The binder covered a mostly helical surface on the C-terminal domain of VPS28 (vacuolar protein sorting-associated protein 28 homolog) from Schizosaccharomyces pombe, where the two ends of the domain lay close together. All structures here were modeled, and every effect on binding is a computed estimate that no experiment has tested.

Target sequence: SIAKSIAGLVQNFITTLDAIRLNFIAKDQLHPLLSELIVSMDDLTESLKIQVSCRNKLVQWLIKINNMNITDQLNDVEKRELLYDLEQAYAECYSLL

Starting minibinder, 63 residues: QSFSDEERARFRLELRQRIREAGISDPEEIAEAIDEFLEERGMEDLEDTTAFVLDFIIEVFLN

Co-folded model of the target and the binder:
Amino acid sequence: SIAKSIAGLVQNFITTLDAIRLNFIAKDQLHPLLSELIVSMDDLTESLKIQVSCRNKLVQWLIKINNMNITDQLNDVEKRELLYDLEQAYAECYSLL
Amino acid sequence: QSFSDEERARFRLELRQRIREAGISDPEEIAEAIDEFLEERGMEDLEDTTAFVLDFIIEVFLN
């Protein structure tokens, strides 16, 4: 249903943003969060037949994180950039819905 | 079809009260309660139903 899709997306944005703000920035913490976020975004945008430009940036982040070593964490610059990109993505999704 | 500002405000308060009385806090249960509320009132296909649901979910999840 549309309500379940919207709730899933909002929950995934909040969870991912909160985790990063609490410094859960290791590969094994971020990869599943970002993956679930992108999946929930795709589920909603396919259901509504819309496109979201922020998706490409989030996929780029997922690819980068996937290529990290298992012991790696994002550095401070990457953390700030990811937070900004996620906040912009949330704002775009909100504006399109 | 769309609904008025008064209907939107009334429906929002009714839905919040229903969720509060049921003691629901889990996001999946909240989504199910929203679905039931919309179905009961025939709101599933209204033009501005998506915006209503989004605003409600954001308010409940962030407040």

Each design was made from, and compared with, the best one so far, called the baseline. All substitutions were in the binder.

Design 1 introduced D35Y in helix 2. The starting binder had no reliably modeled position on the target, so D35 had no assignable partners. The variant ranked lower and was dropped. Its placement was also uncertain, leaving no contacts to explain the result.

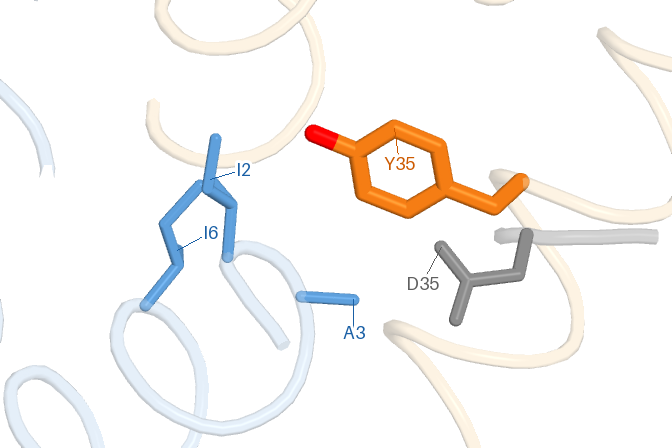
D35Y near target I2, A3 and I6, with the old binder laid onto the new pose, the old side chain gray, the new one orange and target residues blue. Throughout, dashed lines are the polar contacts of just the one model drawn; the text counts only contacts that most of the models share.

Design 2 combined T50I and F61L in helix 3, again with no dependable contacts for the old residues. It outperformed the start in silico and became the baseline. The binder now had a defined position, with I50 against target L97 and L61 against target V10 and Q11. Isoleucine plausibly suited a leucine neighbor better than polar threonine had, and L61 may have fitted more easily than a rigid ring, but the two effects could not be separated.

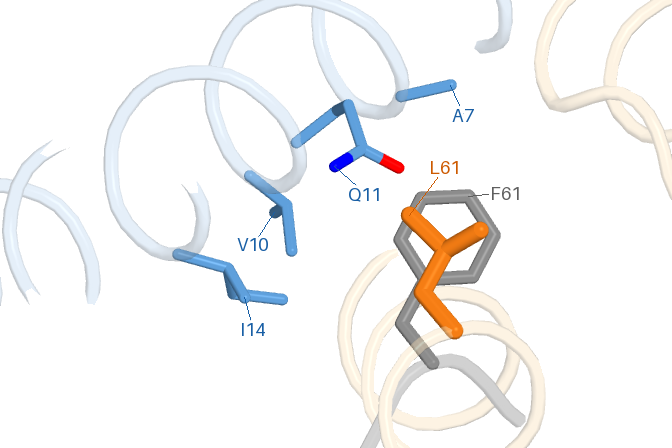
F61L beside target A7, V10, Q11 and I14.

Design 3 made A51S in helix 3, where alanine had no persistent contact with the target. The substitution was predicted to boost binding and was kept. S51 only grazed target L97, too little to account for the gain.

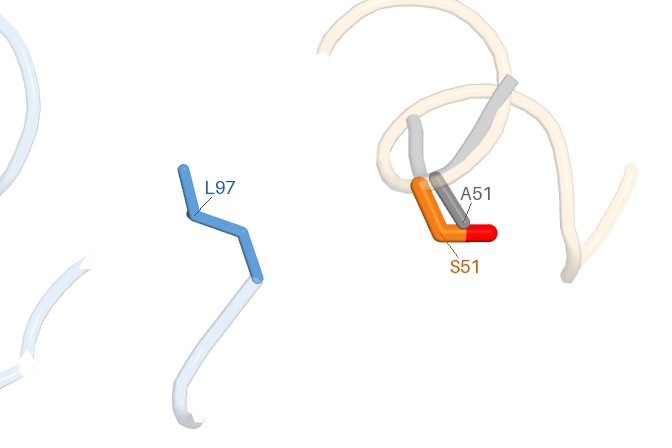
A51S next to target L97.

Design 4 paired P27L with E28Q in helix 2. P27 had rested on target Q11, while E28 lay against target K4 and formed a salt bridge with it. The ranking hardly moved, and the baseline stood. L27 reached target A7 as well as Q11, whereas Q28 only brushed K4. Binder E32 took up a salt bridge to K4, and L61 gained contact with target I14, which may have made up for the lost ion pair.

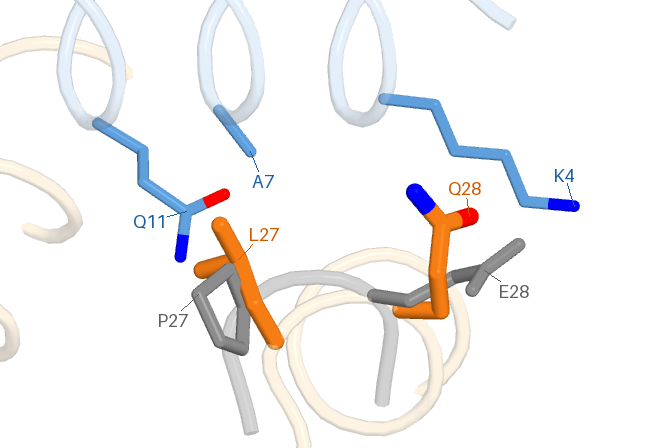
P27L and E28Q with target K4, A7 and Q11.

Design 5 carried E28Y alone, replacing the same glutamate that bridged to target K4. It ranked higher, and Y28 joined the baseline. In this model the tyrosine made only glancing contact with K4, so the contacts did not explain the improvement. The salt bridge from this position was evidently dispensable.

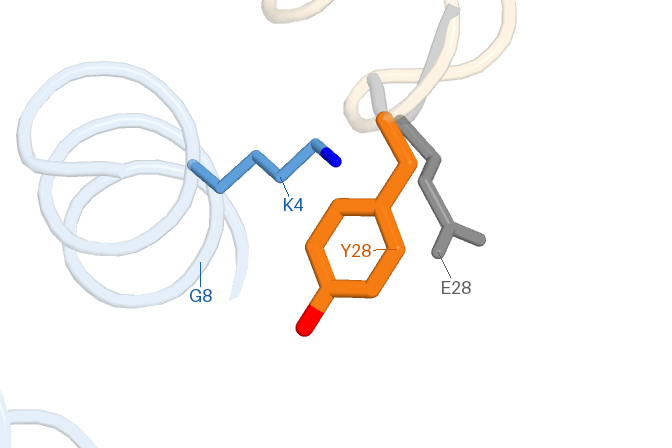
E28Y near target K4 and G8.

Design 6 joined D45L, at a loop position with no lasting target contact, to I58V, where isoleucine in helix 3 sat against target V10 and Y94. It performed about as well as the baseline in silico and was not adopted. L45 met target I2 and V58 kept both partners, but binder V53 lost touch with target I6. One nonpolar contact may simply have been traded for another.

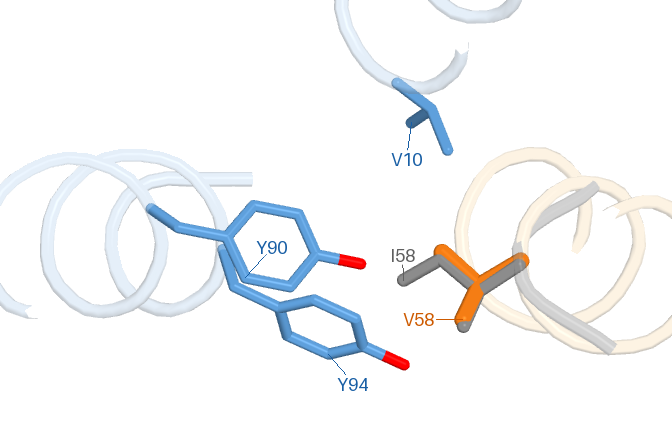
I58V among target V10, Y90 and Y94.

Design 7 made P27Y and E32Q in helix 2, where the proline touched target Q11 and the glutamate lay along target K4. It ranked far lower and was discarded. Y27 spread over target A7, G8 and Q11, while Q32 had no stable partner on the target. A bulky ring so close to the target helix may have disturbed the fit, or removing a negative charge near K4 may have been costly, especially with E28 already gone.

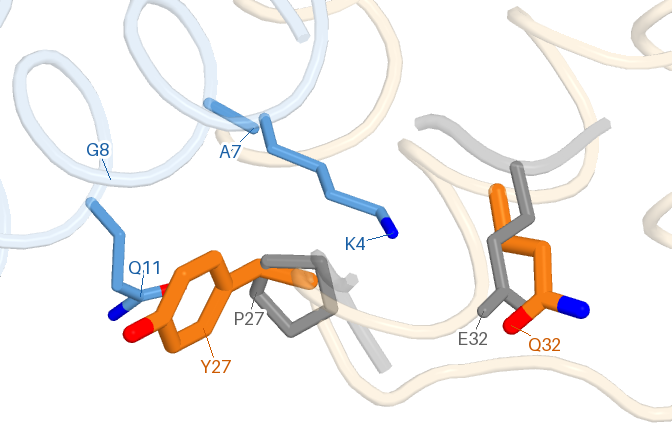
P27Y and E32Q facing target K4, A7, G8 and Q11.

Design 8 combined I58V with L62S in helix 3. I58 had contacted target V10 and Y94, and L62 had leaned on target I14. The pair was predicted to boost binding, and both substitutions were carried forward. V58 retained its partners, while S62 scarcely reached I14. Since I58V had brought no gain alongside D45L, the serine was a plausible contributor, though neither change was tested alone. Reduced contact with I14 offered no obvious reason for the result.

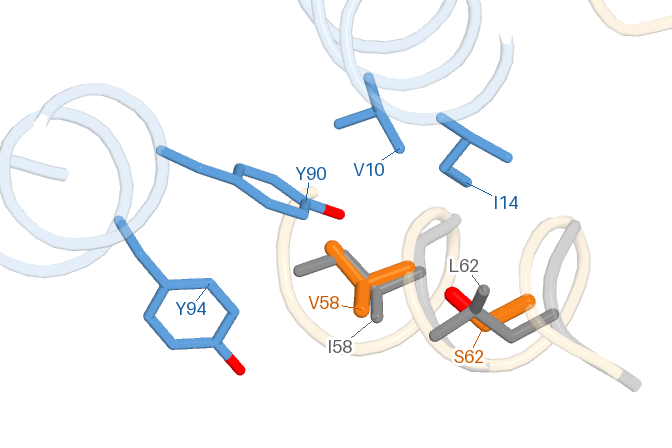
I58V and L62S with target V10, I14, Y90 and Y94.

Design 9 introduced Y28D and L54F. In the current baseline, Y28 lay against target K4 and hydrogen-bonded to it, and L54 in helix 3 nestled among target I6, Y94 and L97. The design underperformed in silico and was set aside. D28 touched K4 without the hydrogen bond. F54 added target V10 to its neighbors, and target Y94 gained contact with binder D55 while losing V58. Either the missing hydrogen bond or crowding by the ring could have been responsible.

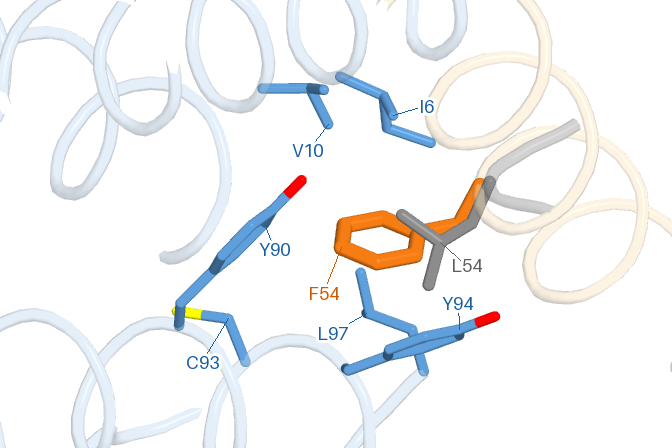
L54F surrounded by target I6, V10, Y90, C93, Y94 and L97.

Design 10 made I57V, shortening a helix 3 residue that contacted target I6, A7 and V10. Predicted binding was essentially unchanged, and I57 stayed. Valine reached the same residues, suggesting that the extra methyl group of isoleucine mattered little here.

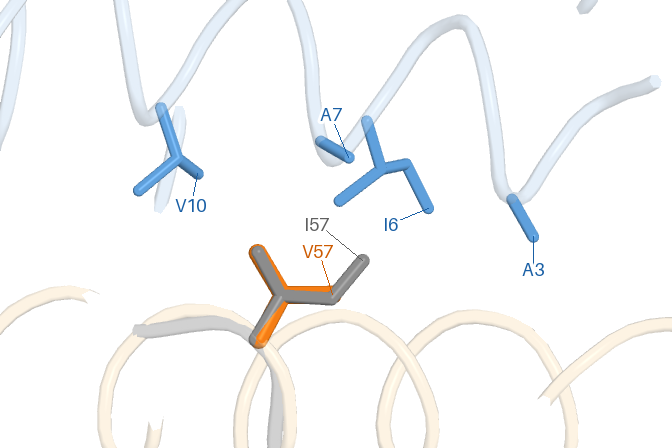
I57V against target A3, I6, A7 and V10.

Design 11 made V53I, lengthening a helix 3 residue that contacted target A3 and I6. It ranked slightly higher and became the baseline. I53 had the same partners, so the small gain may have come from filling the space between them more snugly.

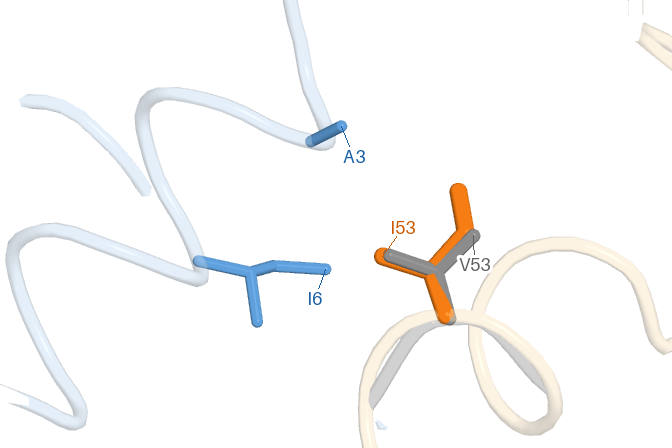
V53I against target A3 and I6.

Design 12 paired E32D with L54F. E32 had touched target K4, and L54 had sat among target I6, Y94 and L97. The result was about level with the baseline, and neither substitution was kept. D32 formed a salt bridge with K4, and F54 extended its contacts to target V10 and C93. Binder Y28 also met target G8, and D55 met target Y94. The added contacts brought no net benefit, perhaps because the two changes pulled in opposite directions.

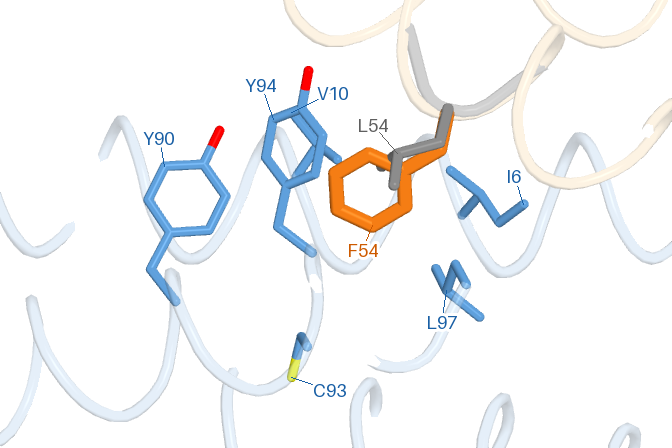
L54F amid target I6, V10, Y90, C93, Y94 and L97.

Design 13 tested L54F by itself, replacing the leucine between target I6, Y94 and L97. It was predicted to diminish binding, so L54 remained. The ring again reached target V10, and target Y94 exchanged its contact with binder V58 for one with D55. Phenylalanine seemed too large to fit without disturbing its neighbors. By comparison, E32D had probably offset this penalty in design 12, possibly through its salt bridge.

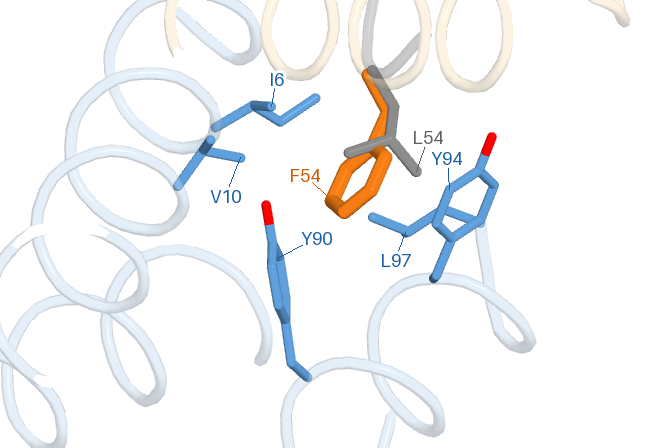
L54F with target I6, V10, Y90, Y94 and L97.

Design 14 carried Y28Q and L54W, replacing the tyrosine hydrogen-bonded to target K4 and the leucine touching target I6, Y94 and L97. It ranked lower, and the baseline held. Q28 stayed against K4 and bonded to its backbone. W54 additionally reached target L9, V10, Y90 and C93, with a hydrogen bond to Y90, and binder I50 met target L48. However, V58 came away from target Y94 and L61 from target V10. The indole may have wedged that end of helix 3 outward, although Y28Q could have shared the cost.

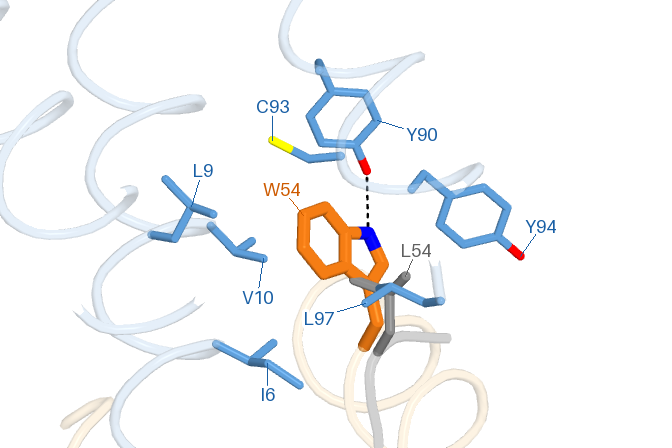
L54W among target I6, L9, V10, Y90, C93, Y94 and L97.

Design 15 applied Y28D and L54F to the baseline that now contained I53. As before, Y28 had bonded to target K4, and L54 had contacted target I6, Y94 and L97. The pair underperformed in silico and was dropped. D28 hardly met K4, F54 added target V10, and binder S51 settled against target L97. This time V58 was not displaced from Y94, so that loss could not explain every setback involving phenylalanine.

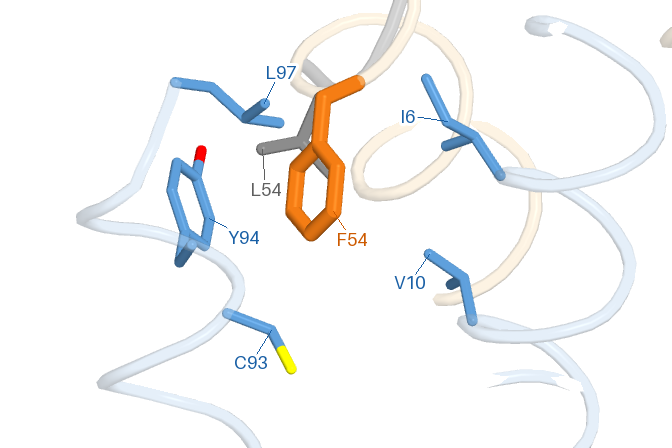
L54F beside target I6, V10, C93, Y94 and L97.

Design 16 introduced L61M, where leucine rested on target V10 and Q11. This was predicted to diminish binding and was not retained. Methionine touched the same residues, so the contacts gave no explanation. Its flexible, unbranched chain may have been more costly to hold in place.

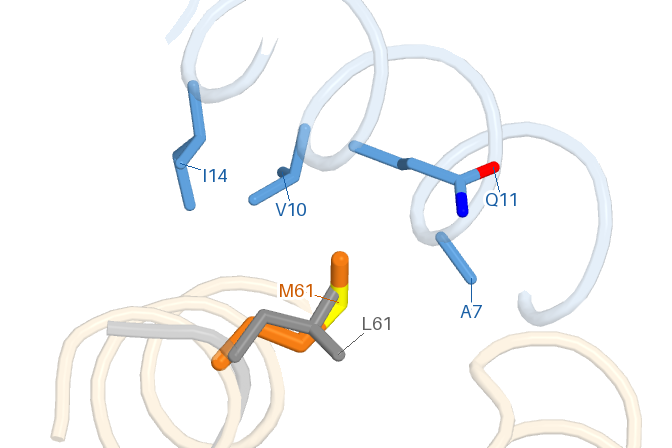
L61M near target A7, V10, Q11 and I14.

Design 17 combined D35N and I50V. D35 had hydrogen-bonded to target S1, and I50 had lain against target L97. The design ranked about even with the baseline, which was left as it was. Both interactions survived, and binder Y28 gained contact with target G8. The bond to S1 apparently needed no charge, and a smaller branched side chain could still reach L97.

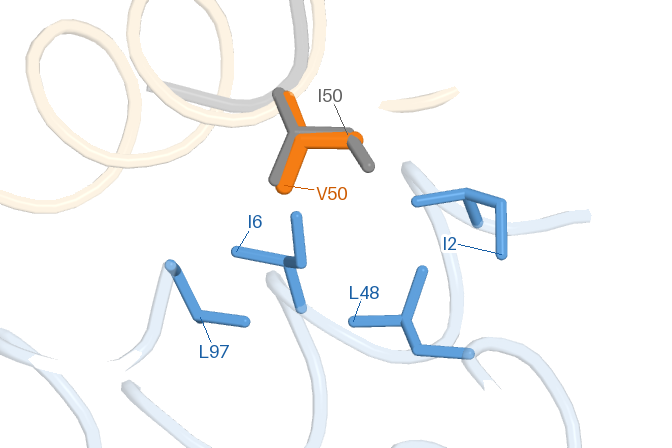
I50V with target I2, I6, L48 and L97.

Design 18 made Y28W and I57M, at the tyrosine bonded to target K4 and the isoleucine covering target I6, A7 and V10. It ranked below the baseline and was discarded. W28 kept contact with K4 but lost the hydrogen bond, while M57 kept the old partners. Binder L54 slipped off target I6, and I50 gained target L48. The lost bond and looser packing around I6 were both plausible causes.

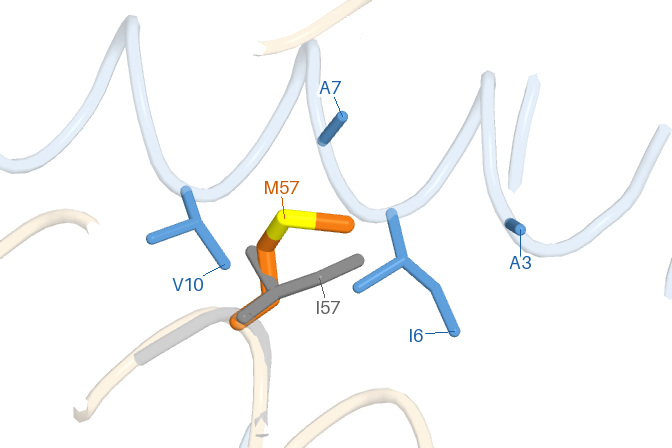
I57M facing target A3, I6, A7 and V10.

Design 19 paired P27H with D35M, where proline touched target Q11 and aspartate bonded to target S1. Predicted binding stayed about the same, and the baseline was retained. H27 contacted target A7 and Q11, M35 gave up the hydrogen bond to lie against target A3, and binder Y28 reached target G8. The new packing may have balanced the lost bond, or that bond may have contributed little.

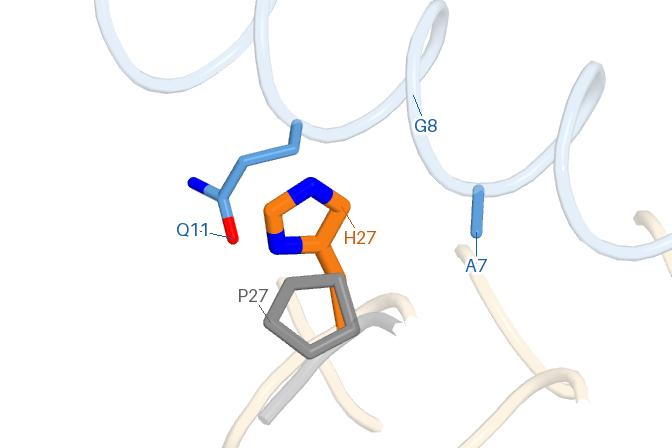
P27H beside target A7, G8 and Q11.

The best overall was design 11, carrying E28Y, T50I, A51S, V53I, I58V, F61L and L62S. It ranked far higher than the start, and its interface was modeled with confidence.

Final sequence: QSFSDEERARFRLELRQRIREAGISDPYEIAEAIDEFLEERGMEDLEDTISFILDFIVEVLSN

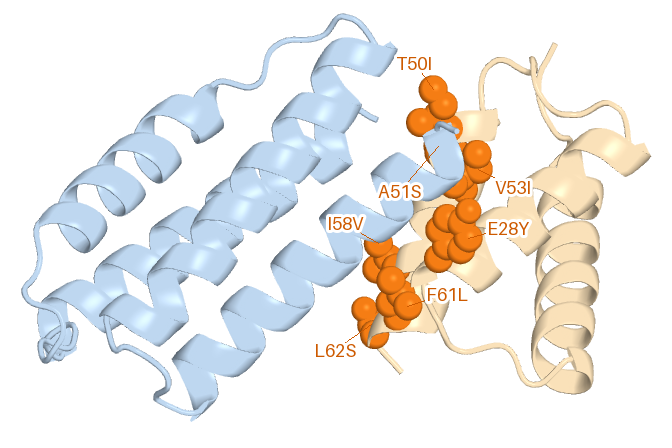
The whole final complex, with the target pale blue, the binder pale orange and the side chains that differ from the start as orange spheres.

The predictions favored a row of branched aliphatic side chains on binder helix 3, laid over the largely nonpolar target patch of A3, I6, A7, V10, Y94 and L97. Leucine was preferred at binder positions 54 and 61, isoleucine had a slight edge at 53, and either isoleucine or valine served at 50, 57 and 58. At the margins, serine was favored at 51 and accommodated at 62, and binder D55 hydrogen-bonded to target Y94.

Binder helix 2 covered the more polar side of the site. Y28, A31 and E32 gathered around target K4, with tyrosine the favored residue at 28 and an acidic side chain apparently useful at 32. P27 met target Q11 and D35 bonded to target S1, though both positions tolerated some replacements. The predictions argued against aromatic bulk at 54, methionine at 61 and, most strongly, P27Y together with E32Q. Replacing Y28 and placing methionine at 57 also looked unfavorable, but only in paired substitutions, as did tyrosine at 35, tested only in the starting binder. Across the center of this interface, moderately sized side chains that fitted with their neighbors were favored over larger ones that touched more of the target.